# Nanobody mutants against D-fructose-6-phosphate amidotransferase

Target, from Pseudomonadota (possibly a single domain): MAAYVIAEVNVTEPKSYEEYRKLVPATLEKHGGRFLVRGGAVETKEGGWAPARIVVLEFSSMAQARNWYHSPEYQQALAIRLKTADSKVIFVEGA

Starting nanobody, numbered sequentially: EVQLVESGGGLVQPGGSLRLSCAASDYIFRAHYIGWYRQAPGKGREFVAAIFRSGITDYADSVKGRFTISRDNSKNTVYLQMNSLRAEDTAVYYCAALSASGDGKIYWGQGTQVTVSS

Computed backbone of the complex, before any changes:
Amino acid sequence: MAAYVIAEVNVTEPKSYEEYRKLVPATLEKHGGRFLVRGGAVETKEGGWAPARIVVLEFSSMAQARNWYHSPEYQQALAIRLKTADSKVIFVEGA
Amino acid sequence: EVQLVESGGGLVQPGGSLRLSCAASDYIFRAHYIGWYRQAPGKGREFVAAIFRSGITDYADSVKGRFTISRDNSKNTVYLQMNSLRAEDTAVYYCAALSASGDGKIYWGQGTQVTVSS
Repeated sequence: MAAYVIAEVNVTEPKSYEEYRKLVPATLEKHGGRFLVRGGAVETKEGGWAPARIVVLEFSSMAQARNWYHSPEYQQALAIRLKTADSKVIFVEGA
Repeated sequence: EVQLVESGGGLVQPGGSLRLSCAASDYIFRAHYIGWYRQAPGKGREFVAAIFRSGITDYADSVKGRFTISRDNSKNTVYLQMNSLRAEDTAVYYCAALSASGDGKIYWGQGTQVTVSS
């Protein structure tokens, strides 16, 4: 029903990455997305998984998440993220 | 300097097919993402289809099952095969490339007109 965007982000250019972070909230608002996790503290429990930064976004549907991701306004921000961080991003459908 | 060129547009009847091409320079073709967008008169530019460098594809719901995006690495070209065309598909189609070689930029083509009319 709801859709979640989950990202592991390893920031490589912190100053320029901040430009990305400043642009993202407006793109989410336009498409009904919101932050659930935005770089909060991480505690490793199992499997040796110790990501540097986790972001979780929520959308009302997979369609809205796709519309956001591919929107020209988000793509402009995404170009900055791709230059300033190494990321792994997935979309996950909620229960 | 423009390094991204769309072609293959034209006039076609409803139910017909067209294949659009997006020719890119080597630099642009290595982008993280190459996608197709379209803009109908008086409307904003909307997403149609994308192909990632990894080969993953994604589609707008309105074209899923009718359109297929693909690429030919030997020609540095991305294609959009459009089948079962409808009047609502009438638009200028643009290709775009995101962050060629990590440069933090979006590159847009100049567009090709697709008109679906009887």

All structures and binding changes here are computed predictions, with no measurement to confirm them.

## Contacts across the CDR loops

Phe52Pro/Gly102His/Lys105Gln seems to hurt predicted binding badly. In the starting binder, Phe52 rests against target Tyr69, while Gly102 and Lys105 graze target Lys83 and Ala79. The mutant has no reliable placement. Proline removes an aromatic ring and constrains CDR2, but any of the mutations could be responsible.

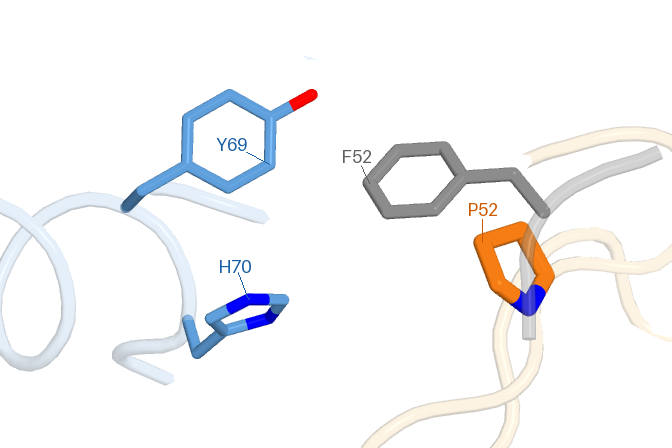
Phe52Pro near Tyr69 and His70, with the old side chain gray, the new one orange and target residues blue. Each close-up shows one of several predicted models, with close polar atoms joined by dashes; the description keeps to bonds found in a majority of the models.

Carrying His32Ile/Asp58Asn/Asp103Leu, the binder is predicted to bind far worse than the current lead, still the starting design. His32 lies against target Leu82, Asp58 hydrogen-bonds to target His70, and Asp103 brushes target Lys83. The mutant's position is uncertain. Losing two negative charges near target Arg66 and Lys83 may contribute.

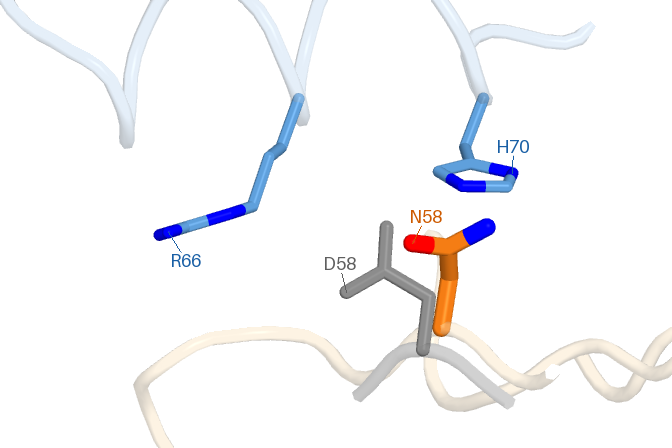
Asp58Asn beside target Arg66 and His70.

The model says Phe52Tyr/Ser54Asp/Ile106Leu weakens the interface. In the lead, Phe52 meets target Tyr69, Ser54 has no lasting contact, and Ile106 leans on target Gln75 and Gln76. The mutant docks ambiguously, so contacts cannot explain the loss.

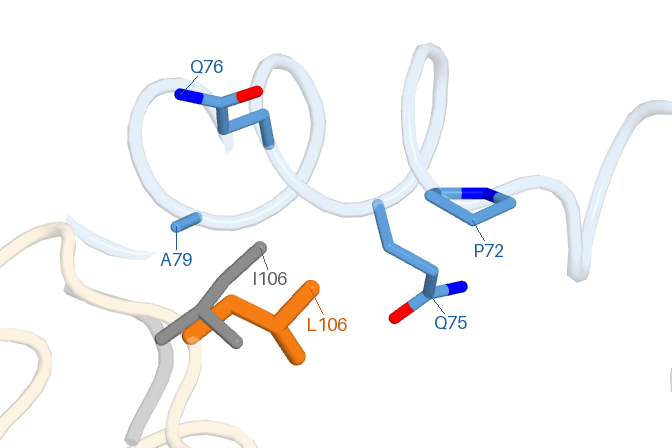
Ile106Leu with target Pro72, Gln75, Gln76 and Ala79.

Next to the current lead, Tyr33Phe/Leu98Ser/Ser99Tyr is expected to bind much worse. Tyr33 hydrogen-bonds to target His70, Leu98 nestles among target Gln75, Leu78, Ala79 and Leu82, and Ser99 also touches Leu82. No dependable complex emerges. Replacing the hydrophobic Leu98 with a small polar residue is a plausible cause, though not an isolated one.

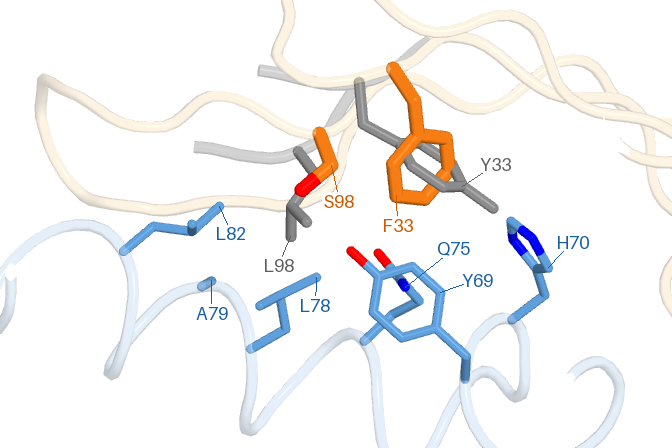
Tyr33Phe and Leu98Ser facing target Tyr69, His70, Gln75, Leu78, Ala79 and Leu82.

## Around target His70

Asp58Leu seems to hurt considerably in the prediction. The CDR2 aspartate both presses against target His70 and hydrogen-bonds to it. Leucine's side chain cannot form that bond, and the mutant finds no clear binding mode, suggesting that this site needs more than bulk.

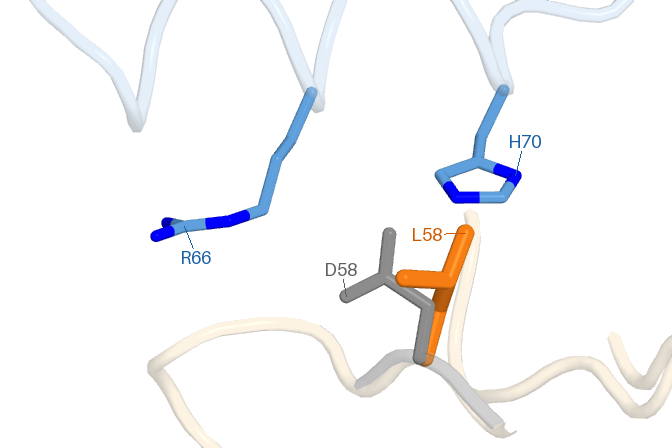
Asp58Leu laid onto the earlier design's pose, beside target Arg66 and His70.

With Tyr33Thr, the binder is predicted to bind far better and becomes the current lead. The CDR1 tyrosine hydrogen-bonds to target His70 and packs against it and Gln75, whereas threonine only skims them. Elsewhere, binder Tyr37 and Ala50 now pack against His70, and binder Asp61 reaches target Ala63. The large ring may have been keeping the surfaces from seating closely.

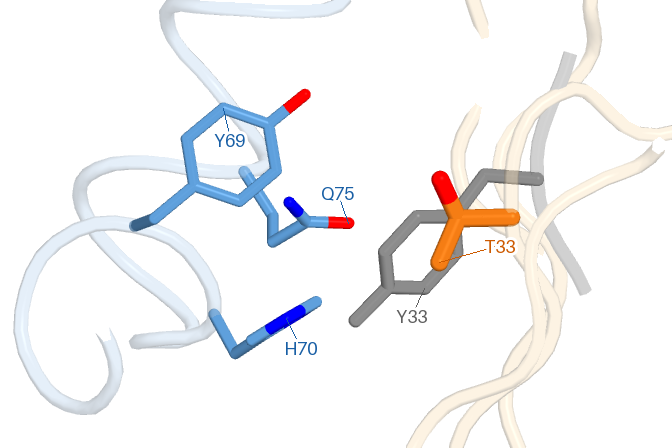
Tyr33Thr near target Tyr69, His70 and Gln75.

## The target surface from Pro72 to Lys83

The model says Ser101Leu/Lys105Arg/Ile106Leu strengthens the interface, and these CDR3 mutations join the lead. Leu106 packs against target Pro72 and Gln75 and makes a backbone hydrogen bond to Gln76, where isoleucine only packed against the glutamines. Arg105 gains a faint contact with Gln76, and position 101 stays unengaged. Binder Gly102 adds a backbone hydrogen bond to target Lys83, while Leu98 loses target Leu82. The loop may sit better overall, but Ile106Leu also appeared in a weaker mutant and cannot take sole credit.

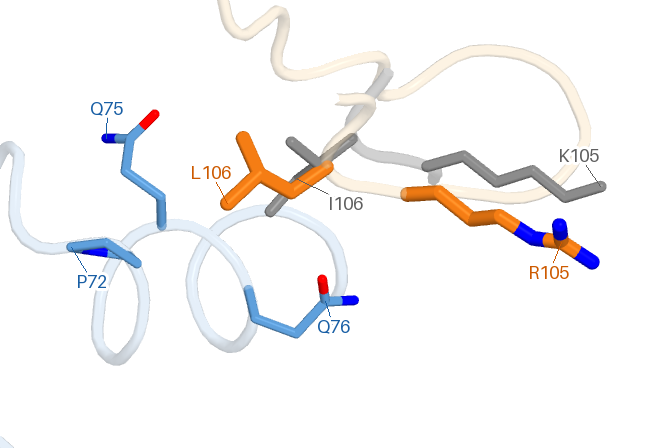
Ile106Leu and Lys105Arg with target Pro72, Gln75 and Gln76.

Against the current lead, His32Phe/Ile34Thr/Gly104Pro has better computed binding and is carried forward. Phe32 covers target Leu78 as well as Leu82, a hydrophobic pair that should suit it better than histidine. Pro104 settles onto target Ala79 and Lys83, which glycine only grazed, and may stiffen CDR3. Position 34 makes no steady contact either way. Binder Thr33 gains a hydrogen bond to target Gln75, and Leu98 regains Leu82. The individual contributions are unresolved.

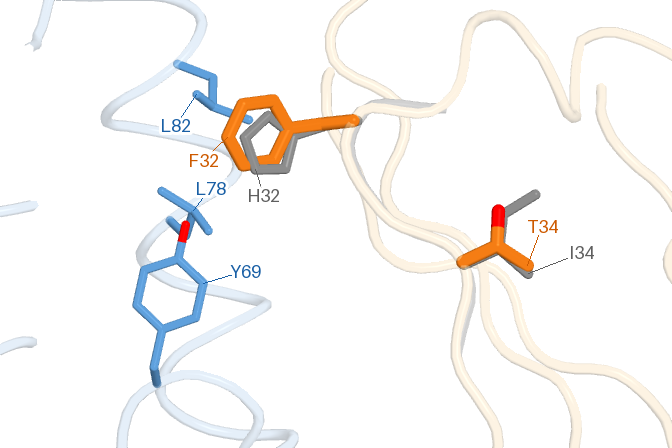
His32Phe and Ile34Thr near target Tyr69, Leu78 and Leu82.

## CDR1 and CDR2 near target His70

Thr33Glu seems to hurt modelled binding. Glutamate keeps threonine's hydrogen bond to target Gln75 and adds one to His70, but binder Ala50 loses its packing on His70. As with tyrosine, a longer side chain reaches the histidine, apparently at the expense of the surrounding fit.

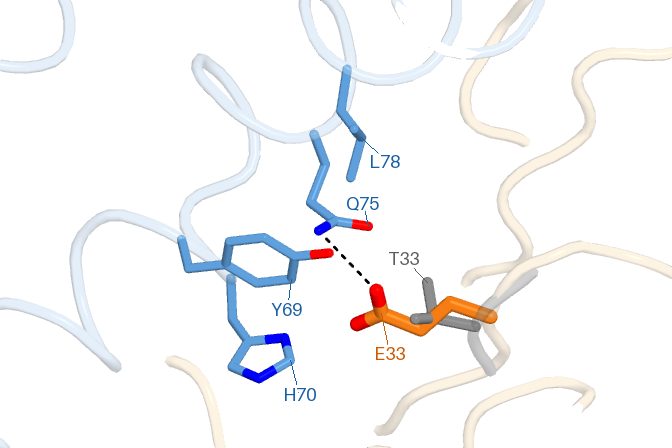
Thr33Glu among target Tyr69, His70, Gln75 and Leu78.

Carrying Phe52Leu/Asp58Tyr/Gly102Thr, the binder is expected to bind far worse than the lead. It shifts on the target, and none of the new residues holds a contact. Gone are Phe52's packing on target Tyr69 and His70, Asp58's contacts with target Arg66 and His70, and Gly102's bond to target Lys83. Binder Thr33 also loses Gln75, and binder Asp61 its salt bridge to Arg66. Disturbing several anchors together probably dislodges it.

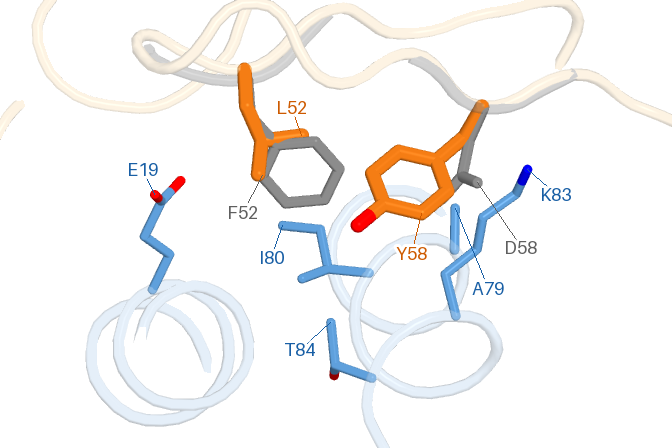
Asp58Tyr and Phe52Leu, with the old binder laid onto the new pose, near target Glu19, Ala79, Ile80, Lys83 and Thr84.

The model says Ala50Ile weakens the interface. Both residues pack against target His70, so the contacts offer no explanation. A branched side chain may simply crowd a space that a methyl group fills adequately.

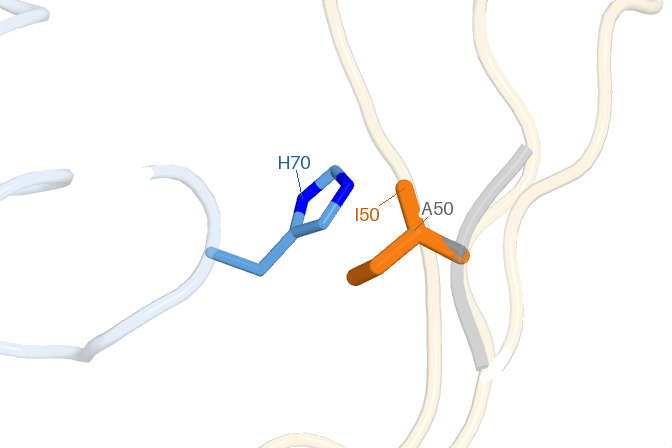
Ala50Ile against target His70.

## CDR2 and CDR3 near target Arg66 and Lys83

Next to the current lead, Asp58Ser/Tyr59Lys/Ala100Trp is predicted to bind much worse. Ser58 still hydrogen-bonds to target His70 and packs against it, but gives up target Arg66. Lys59, like tyrosine, only brushes Arg66, and Trp100 loses alanine's contact with target Leu82. Removing a negative charge and adding a positive one near the arginine may compound that lost packing.

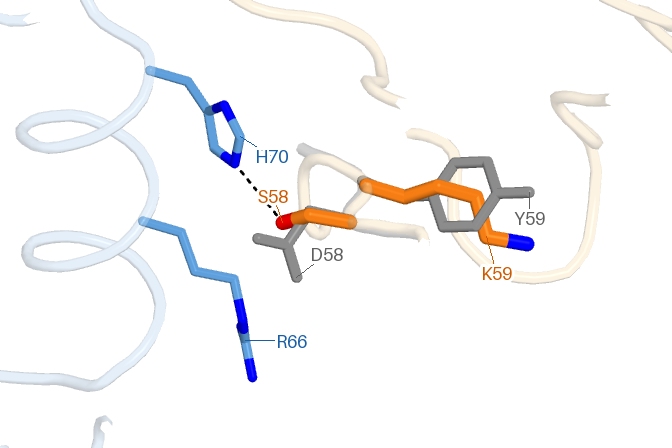
Asp58Ser and Tyr59Lys beside target Arg66 and His70.

Asp58Val/Gly102Pro/Asp103Leu seems to hurt greatly in the model, which cannot place the mutant reliably. Valine cannot supply Asp58's hydrogen bond to target His70, proline may distort the backbone that bonds to target Lys83, and leucine cannot keep Asp103's salt bridge with that lysine. Any of these could matter.

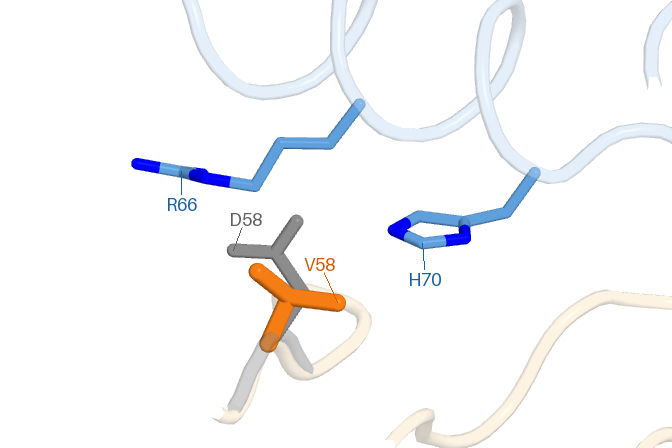
Asp58Val laid onto the earlier design's pose, beside target Arg66 and His70.

With Asp58Asn alone, the binder's predicted binding falls far below the lead's, and its placement is uncertain. Asparagine nearly matches aspartate in shape and can hydrogen-bond, but it is neutral. This suggests that the negative charge matters beside target Arg66 and His70.

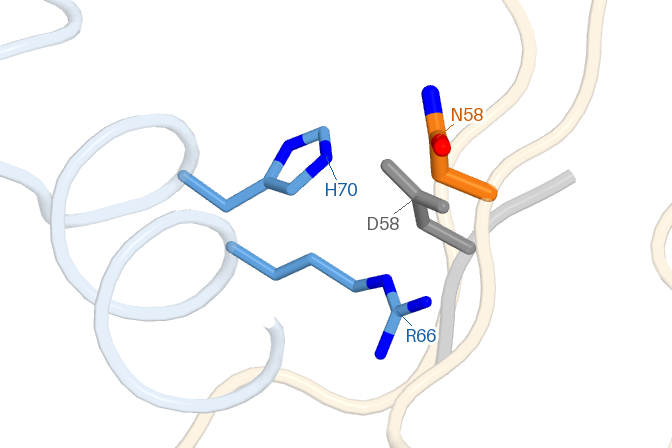
Asp58Asn next to target Arg66 and His70.

The model says Tyr59Ile/Leu98Phe/Gly102Asp sharply weakens the interface. In the lead, Tyr59 skims target Arg66, Leu98 fits among target Gln75, Leu78, Ala79 and Leu82, and Gly102 bonds to target Lys83. The mutant yields no trustworthy arrangement. Phenylalanine may be too bulky, or the loop may need glycine's flexibility.

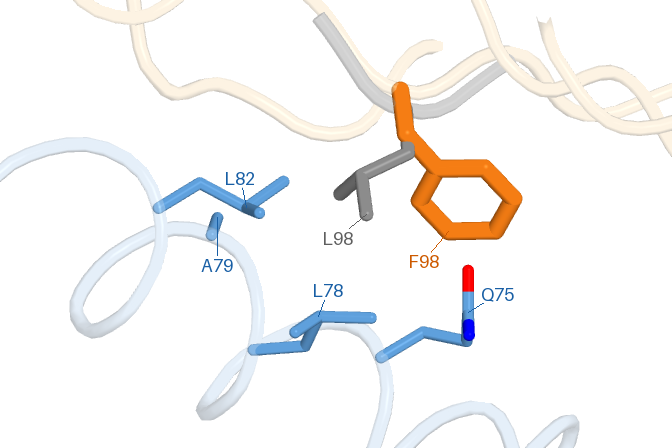
Leu98Phe laid onto the earlier design's pose, facing target Gln75, Leu78, Ala79 and Leu82.

Compared with the current lead, Asp58Glu/Pro104Ala/Arg105Lys is expected to bind worse. Glu58 keeps the charge and the hydrogen bond to target His70, but no longer packs against it or Arg66, and binder Ala50 also loses His70. Ala104 retains proline's contacts with target Ala79 and Lys83, and position 105 still grazes Ala79. Glutamate's extra length may loosen the fit, though losing proline's rigidity could contribute too.

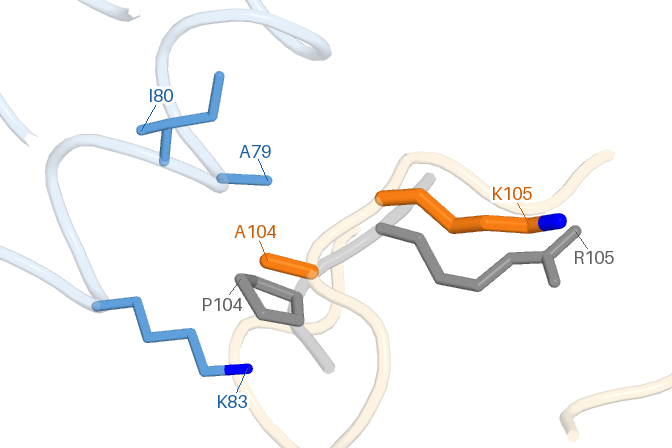
Pro104Ala and Arg105Lys near target Ala79, Ile80 and Lys83.

## The whole interface

The best design carries His32Phe/Tyr33Thr/Ile34Thr/Ser101Leu/Gly104Pro/Lys105Arg/Ile106Leu. It is predicted to bind far better than the starting nanobody, with a confidently modelled interface.

Final sequence: EVQLVESGGGLVQPGGSLRLSCAASDYIFRAFTTGWYRQAPGKGREFVAAIFRSGITDYADSVKGRFTISRDNSKNTVYLQMNSLRAEDTAVYYCAALSALGDPRLYWGQGTQVTVSS

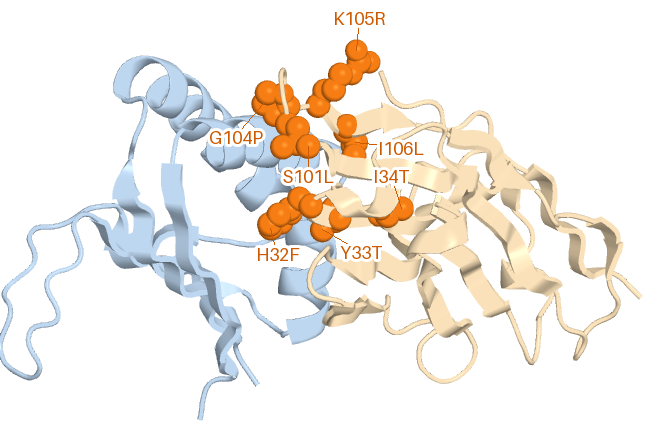
The final complex, with the target pale blue, the binder pale orange and side chains that differ from the start as orange spheres.

The predictions favor a close fit around target His70, supplied by binder Tyr37, Phe47, Ala50, Phe52 and Asp58. Position 58 appears to need a short, negatively charged side chain, since every mutant replacing its aspartate fares worse. Small residues suit positions 33 and 50, with Thr33 hydrogen-bonding to target Gln75.

Along the adjoining helical surface, the favored design sets hydrophobic Phe32, Leu98, Ala100 and Pro104 against the patch formed by target Leu78, Ala79 and Leu82. Binder Leu106 covers target Gln75 and Gln76, and framework Trp108 covers Pro72. Acidic partners meet the target's positive charges, Asp61 at Arg66 and Asp103 at Lys83, which also bonds to the backbone of binder Gly102.

The predictions argue most directly against neutralizing Asp58 or enlarging positions 33 and 50, even to gain a hydrogen bond. Replacing Phe52, Leu98 or Gly102 also looks risky, although those positions change only alongside others.